Student: What surface does the binder cover on this target, the bacterial ribonuclease VapC?

Tutor: A patch of helices and loops that mixes polar and charged side chains with some hydrophobic ones. Every structure and outcome here comes from prediction, not laboratory measurement.

Student: The target sequence is: MDIFFDTTVLVAASEQSHPHHTQARRALLRVAAGQDKGFMSLHSSAEVYAALTRLPVQPRIHPVEAAHIVTDNILPYFEIVSLGKEDYLEALNTMRSGGWIGAKIYDALLLCCAARCAVERIYTFNLGDFRQLASAGLEEKICAP

The starting minibinder, our first baseline, is: QGTSFLIYTEDSVEKFRRRYEEISAVDGDKEEVLRQMRRILTGARNEVGDPKLVARFEEAFAEFEAQ

Folding the sequences together gives this model.
Amino acid sequence: MDIFFDTTVLVAASEQSHPHHTQARRALLRVAAGQDKGFMSLHSSAEVYAALTRLPVQPRIHPVEAAHIVTDNILPYFEIVSLGKEDYLEALNTMRSGGWIGAKIYDALLLCCAARCAVERIYTFNLGDFRQLASAGLEEKICAP
Amino acid sequence: QGTSFLIYTEDSVEKFRRRYEEISAVDGDKEEVLRQMRRILTGARNEVGDPKLVARFEEAFAEFEAQ
Repeated sequence: MDIFFDTTVLVAASEQSHPHHTQARRALLRVAAGQDKGFMSLHSSAEVYAALTRLPVQPRIHPVEAAHIVTDNILPYFEIVSLGKEDYLEALNTMRSGGWIGAKIYDALLLCCAARCAVERIYTFNLGDFRQLASAGLEEKICAP
Repeated sequence: QGTSFLIYTEDSVEKFRRRYEEISAVDGDKEEVLRQMRRILTGARNEVGDPKLVARFEEAFAEFEAQ
């Protein structure tokens, strides 16, 4: 299956204490085994690093470990999709048309990216925000893994 | 704790040793480095079903402590 992964699923797969770790890790392992074709935004690589190093766990995930998680466990297995100017313009139009604010802009950007991938599913744990921002044809693809 | 390796094999034990070297090079505090390595070891204990492979991780960690 062709599947777009958002940042929340990649983070959950990478931290054992995450409430959704088991489901997210299983989905990541299917991509690594070639059973599913995984797509991700290149921008999510930076977001995963930032999220992992800031998780309120003890001890904190070390920067060296977080970088290796991204470069060794994630990036090698995924079809990488870059964000372009047109994605930002479309995301900004979505945000202003809906009157939405703050960090929802990053969810809107990821949805623009996913829309260009012709994927069958969009995996996220941020279901509410993704469904709120998505068009009807895209909304039906949004689920948790 | 953190799931530093996606797939656990004998090669993962060598990567675990390299991780110790890399973290030590960035952080000079041995106790902090050992806390990070213990976090990774705990992840291996939780994800690896093969007790012989877990024992390889345990042996590597004991070597780090002895240094």

Q1L with L6K: keep or toss, binding-wise?

Tutor: Toss; predicted binding worsens. In the binder's N-terminal loop, Leu6 lies against the target's Leu28, Leu29, Asn73 and Tyr77. Lysine hydrogen-bonds to Tyr77 but loses Leu28 and Asn73, and its charge may suit this greasy patch poorly. Leu1 adds packing on the target's Gln16, so its share is uncertain.

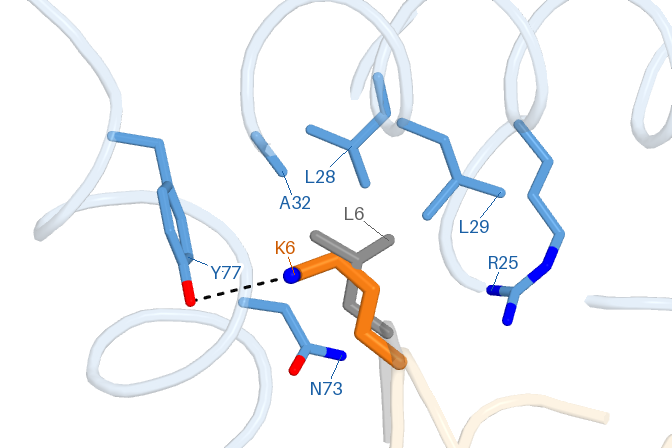
L6K, with the old side chain gray, the new one orange, and target residues including Leu28, Leu29 and Tyr77 blue. Each close-up shows one of several predicted models, with close polar atoms joined by dashes; the text goes by what most predictions agree on, which may be fewer bonds.

Student: Does Q36K with E47M gain or lose affinity?

Tutor: It loses predicted affinity. Both sit in the binder's second helix. Lys36 reaches the target's Pro59 but gives up glutamine's contacts with His62. Met47 packs where glutamate was, yet cannot replace its hydrogen bonds to the target's Gln16 and His21 or its salt bridge with Arg25.

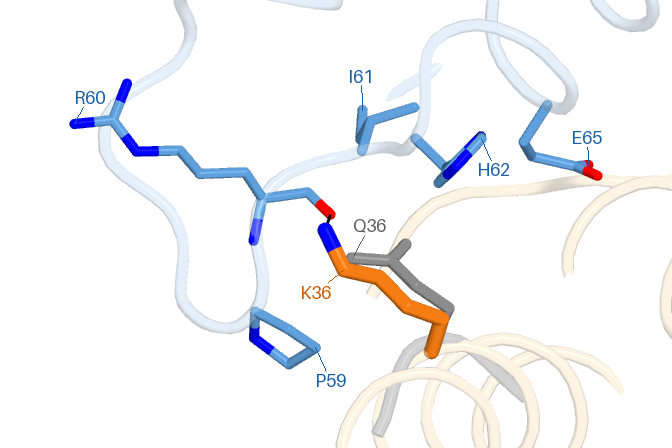
Q36K beside the target's Pro59, Arg60 and His62.

Student: Is E22Q with E47V worth synthesizing for tighter binding?

Tutor: No, it is predicted to bind worse. Gln22, in the binder's first helix, keeps the hydrogen bond to the target's His68 but stops packing there and on Val64. Val47 only grazes the target's Gln16 and Arg25, again sacrificing glutamate's polar bonds.

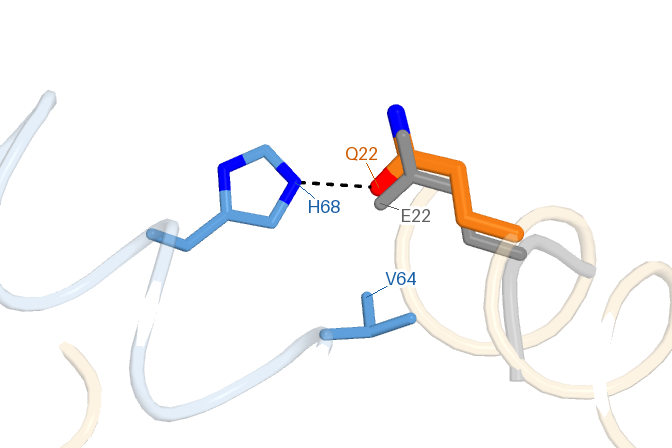
E22Q with the target's Val64 and His68.

Student: Keep or toss I23D with N46W?

Tutor: Toss; predicted binding falls sharply, and no reliable arrangement of the complex emerges. In the baseline, first-helix Ile23 rests on the target's His62 and Val64, while second-helix Asn46 hydrogen-bonds to Gln16. A charge at the former or a bulky ring at the latter could be responsible.

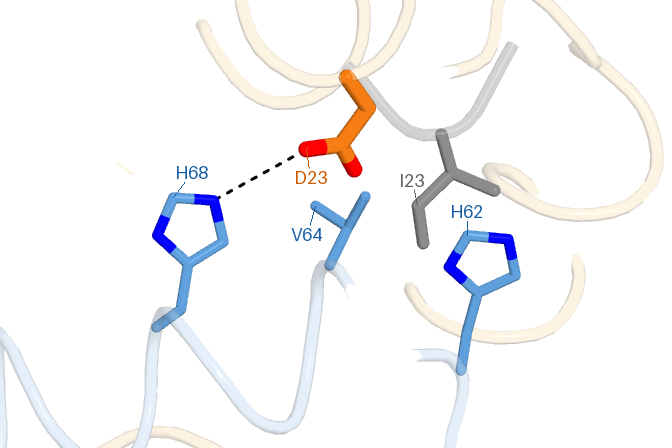
I23D near the target's His62, Val64 and His68.

Student: What does R19V with Q36N do to affinity?

Tutor: Predicted affinity is about the same, so the baseline stays. Val19, in the first helix, leans on the target's His68 as arginine does. The shorter Asn36 trades bonds to the target's Arg60 and His62 backbone for packing on Pro59. The binder's N-terminal contacts also rearrange, perhaps compensating.

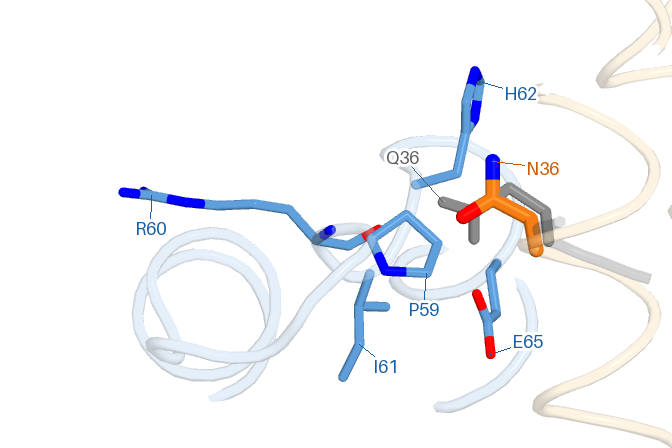
Q36N beside the target's Pro59, Arg60 and His62.

Student: Would L6P with I40P be worth making?

Tutor: No, it is expected to bind far worse, and its placement is uncertain. Leu6 makes backbone hydrogen bonds with the target's Arg25 and Asn73, and Ile40 packs against its Glu65. Proline lacks a backbone NH, so it could disturb those bonds or kink the second helix at position 40.

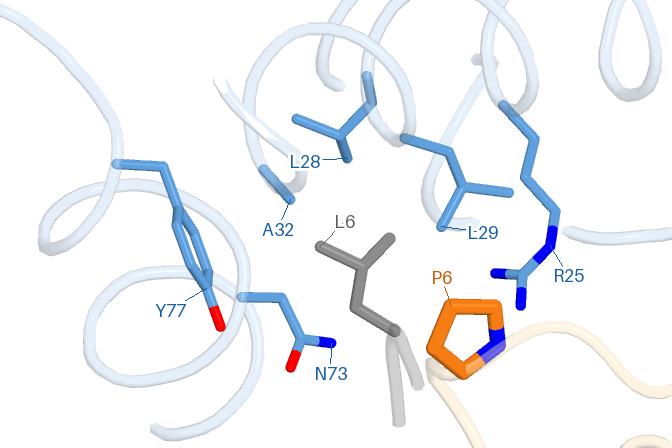
L6P laid onto the earlier design's pose, near the target's Arg25, Leu28 and Asn73.

Student: E22A with N46H: keep or toss?

Tutor: Toss; modelled binding weakens. Ala22 loses the target's His68 and scarcely reaches Val64. His46 preserves asparagine's contacts with the target's Gln16, which points toward position 22, although the binder's Asp27 and Glu47 also lose hydrogen bonds.

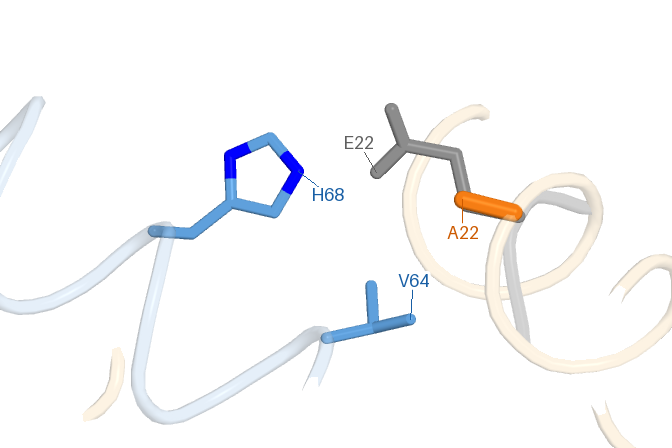
E22A with the target's Val64 and His68.

Student: Does V26I with D27E gain or lose affinity?

Tutor: Neither; predicted affinity is conserved, and the baseline stands. At the end of the first helix, Ile26 only brushes the target's His62, where valine packs. In the adjoining loop, the longer Glu27 keeps aspartate's hydrogen bond to His62 and adds packing. The effects may cancel.

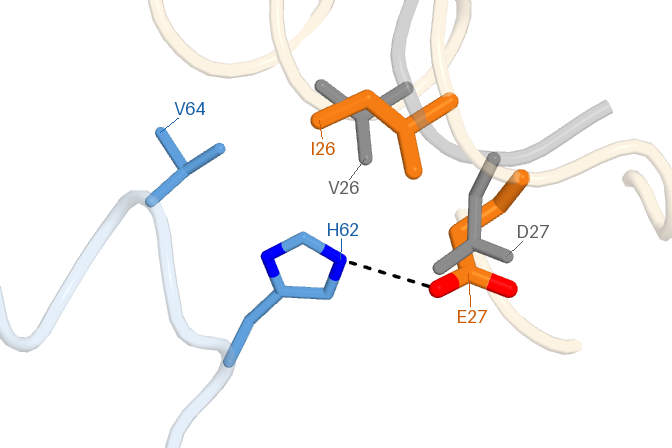
V26I and D27E near the target's His62 and Val64.

Student: Is I23A with N46E worth synthesizing?

Tutor: No, predicted binding is weaker. Ala23 still meets the target's Val64 but no longer His62, and Glu46 loses the hydrogen bond to its Gln16. Backbone bonds from the binder's N-terminal loop disappear too, so the damage may be spread out.

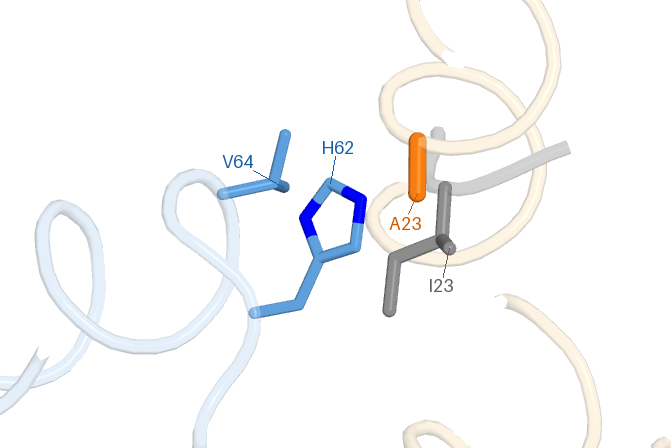
I23A with the target's His62 and Val64.

Student: Keep or toss V26I with Q36H?

Tutor: Keep; predicted binding improves, making this the baseline. Ile26 packs on the target's His62, as valine does. His36 retains the hydrogen bond to the target's Arg60 backbone and lies against both Pro59 and His62, plausibly suiting a ring that can also donate a hydrogen bond. An earlier candidate with Ile26 gains nothing, which hints at histidine without isolating it.

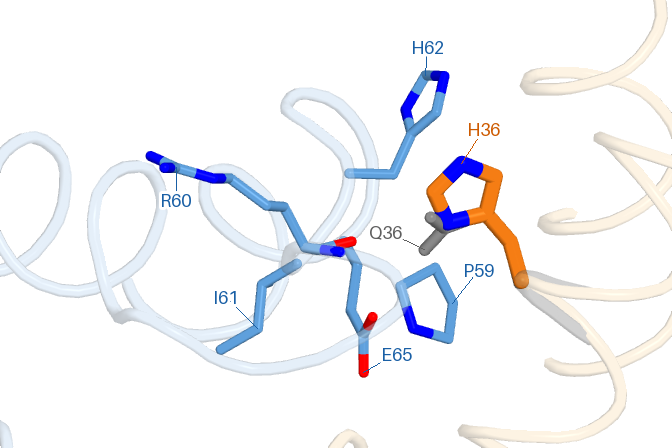
Q36H among the target's Pro59, Arg60 and His62.

Student: How does affinity respond to L6A with E22R?

Tutor: Predicted affinity drops steeply, with no dependable model of the complex. Alanine removes most of the side chain covering the target's Leu28 and Leu29, while arginine reverses the charge facing its His68. Either could matter.

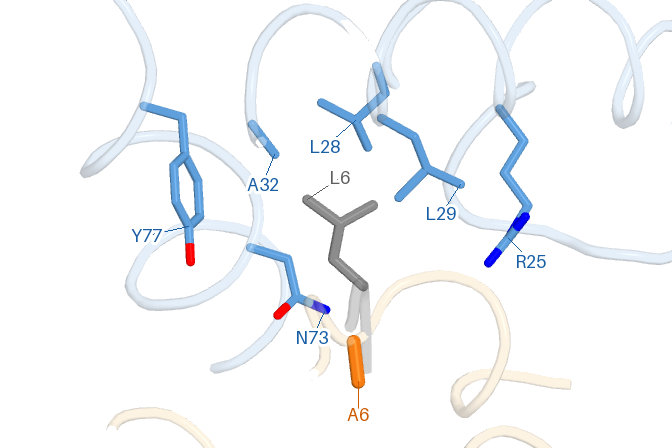
L6A near the target's Leu28, Leu29 and Tyr77.

Student: Does G2L with I23Y merit synthesis?

Tutor: No, it is predicted to bind much worse. Leu2 keeps the N-terminal loop's backbone bond to the target's Gln16 and adds packing on Ile61 and Ile69. Tyr23 retains isoleucine's partners and hydrogen-bonds to the target's Glu65. However, the binder's Glu22, Asp27 and His36 all lose contacts, suggesting that the added bulk disturbs its neighbours.

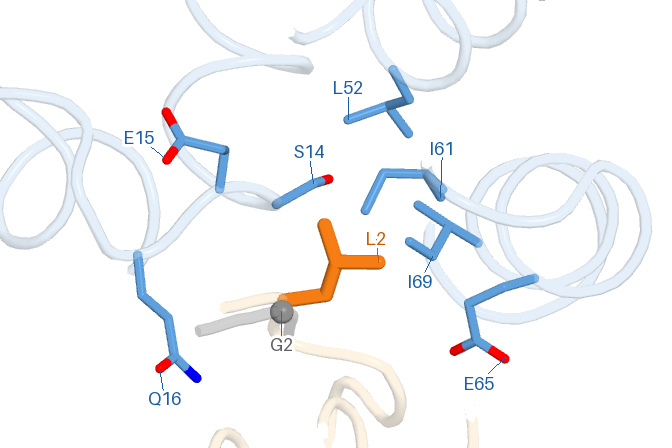
G2L near the target's Gln16, Ile61 and Ile69.

Student: I23M with R39W: keep or toss?

Tutor: Toss; computed binding worsens. Met23 still covers the target's His62 and Val64. In the second helix, Trp39 keeps the target's Pro59 but loses Ile61 and arginine's salt bridges with Glu15 and Glu65. Removing a positive charge near those acids is a plausible cause.

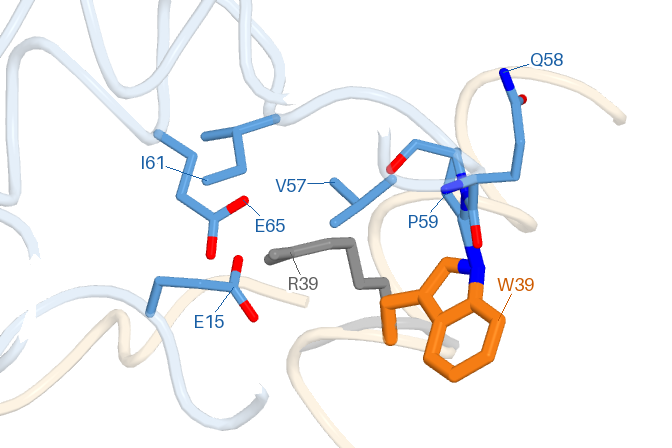
R39W near the target's Glu15, Pro59 and Glu65.

Student: Does L6V with D27E gain or lose affinity?

Tutor: It gains predicted affinity and becomes the baseline. Val6 touches less than leucine, keeping the target's Leu28 and a backbone bond with Arg25. Meanwhile the binder's Ile7 reaches the target's Ala32, so the loop may settle better around a smaller hydrophobic residue. Glu27 again adds packing on the target's His62, and the credit cannot be divided.

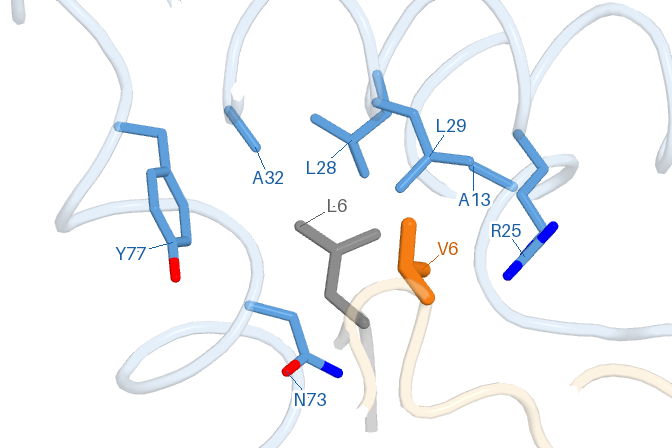
L6V beside the target's Arg25, Leu28 and Ala32.

Student: Is R19K with A55K worth making?

Tutor: Yes, likely worth it; predicted binding improves, and both replacements join the baseline. Lys19 gives up arginine's salt bridge with the target's Asp72 but packs on Glu65 as well as His68. Position 55, in the third helix, has no stable target contact before or after. The contacts alone do not clearly explain the gain.

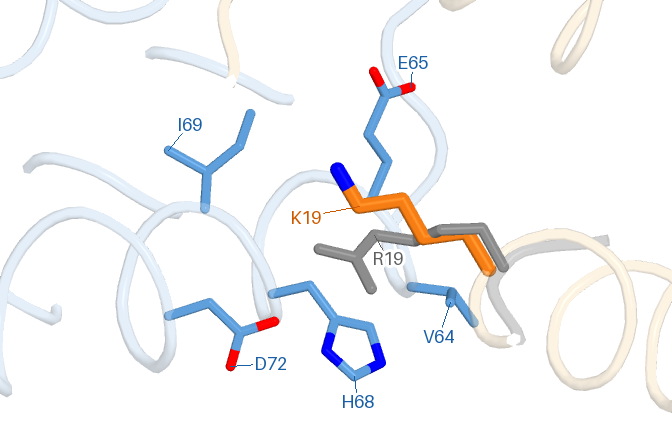
R19K near the target's Glu65, His68 and Asp72.

Student: Keep or toss S4T with K19R?

Tutor: Toss; predicted binding is far weaker. In the N-terminal loop, Thr4 keeps serine's contacts with the target's Ser14 and Asn73. Arg19 regains the target's Asp72 and leaves Glu65. Threonine's extra methyl might strain the loop, but little in the contacts accounts for so large a drop.

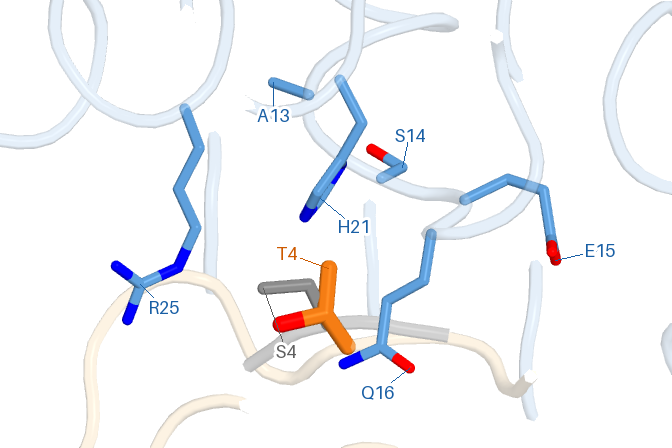
S4T near the target's Ser14, Glu15 and Gln16.

Student: What happens to affinity with R35V and H36L?

Tutor: It loses a great deal in the prediction. In the second helix, Val35 packs on the target's Pro59, which arginine only skims. Leu36 keeps histidine's packing and adds the target's Glu65, but cannot hydrogen-bond to the Arg60 backbone. The binder's Gly2 and Thr3 lose bonds too. Extra hydrophobic contact apparently fails to compensate.

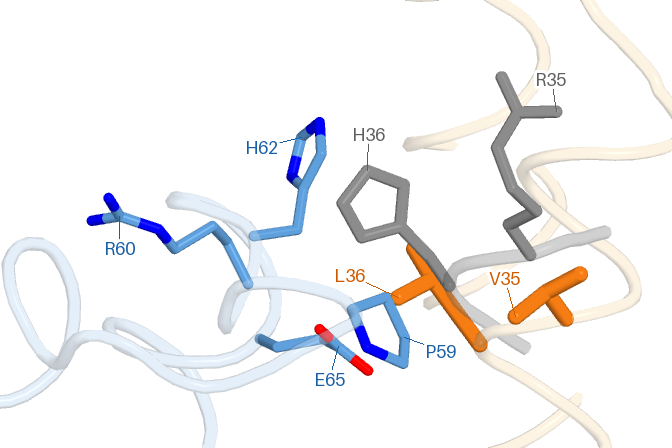
H36L and R35V near the target's Pro59, Arg60 and His62.

Student: Is Y8L with E22D worth synthesizing?

Tutor: No, it is expected to bind far worse. Tyr8, in the N-terminal loop, lightly touches the target's Gln16 and Arg25, and leucine makes no lasting contact. The shorter Asp22 still hydrogen-bonds to the target's His68 but no longer packs against it. These modest losses hardly explain the size; tyrosine might also support the binder's own structure.

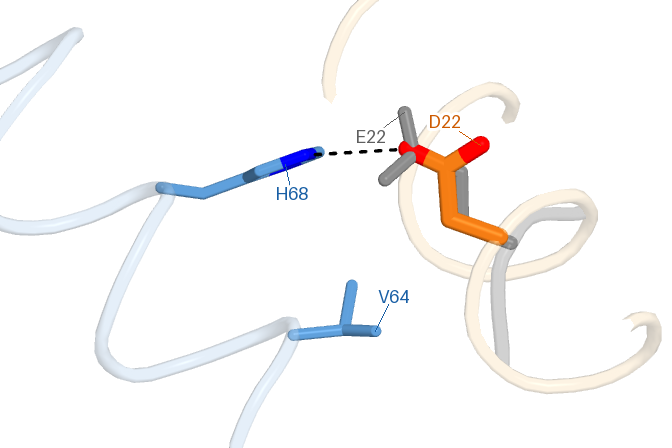
E22D with the target's Val64 and His68.

Student: R35F with R39K: keep or toss?

Tutor: Toss; modelled binding worsens greatly. Phe35 gains packing on the target's Gln58 and Pro59, but Lys39 loses Val57 and the salt bridge with Glu15, and the binder's His36 leaves Pro59. Positive charge alone may not replace arginine's reach, though phenylalanine could share the blame.

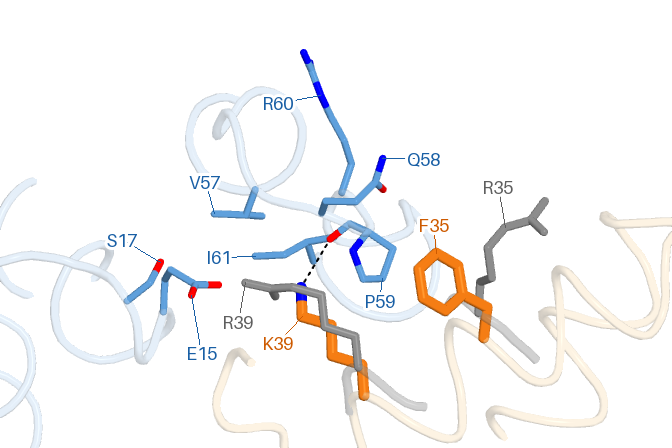
R39K and R35F near the target's Glu15, Val57 and Pro59.

Student: Which design comes out best overall?

Tutor: The one carrying L6V, R19K, V26I, D27E, Q36H and A55K. It is predicted to bind far better than the start, with a confidently modelled interface. Its sequence is: QGTSFVIYTEDSVEKFRRKYEEISAIEGDKEEVLRHMRRILTGARNEVGDPKLVKRFEEAFAEFEAQ

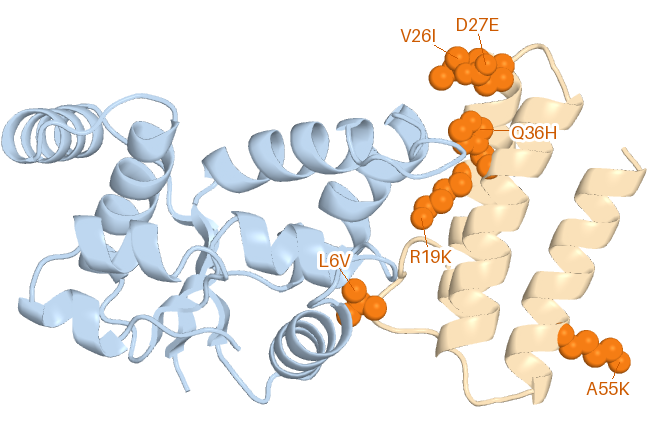
The final complex, with the target pale blue, the binder pale orange and side chains that differ from the start as orange spheres.

Student: So what does this target want from a binder?

Tutor: The predictions favor an N-terminal loop making backbone bonds with the target's Ser14, Gln16, Arg25 and Asn73, with small Gly2 and Ser4, and hydrophobic Val6 and Ile7 over the target's leucine patch. Along the binder's first helix and following loop, they favor Lys19 and Glu22 against the target's His68, aliphatic Ile23 and Ile26 against its His62, and Glu27 hydrogen-bonding to that same histidine.

On the second helix, they favor polar partners: His36 for the target's Arg60 backbone, Arg39 for its Glu15, Asn46 for its Gln16, and Glu47 for its Gln16, His21 and Arg25.

Because replacements come in pairs, individual assignments remain inferences. Still, the predictions argue against prolines at these contact sites, charge or a tiny side chain at position 6, charge or aromatic bulk at 23, shortening Glu22, and trading hydrogen bonds or salt bridges for hydrophobic packing at 36, 39 and 47.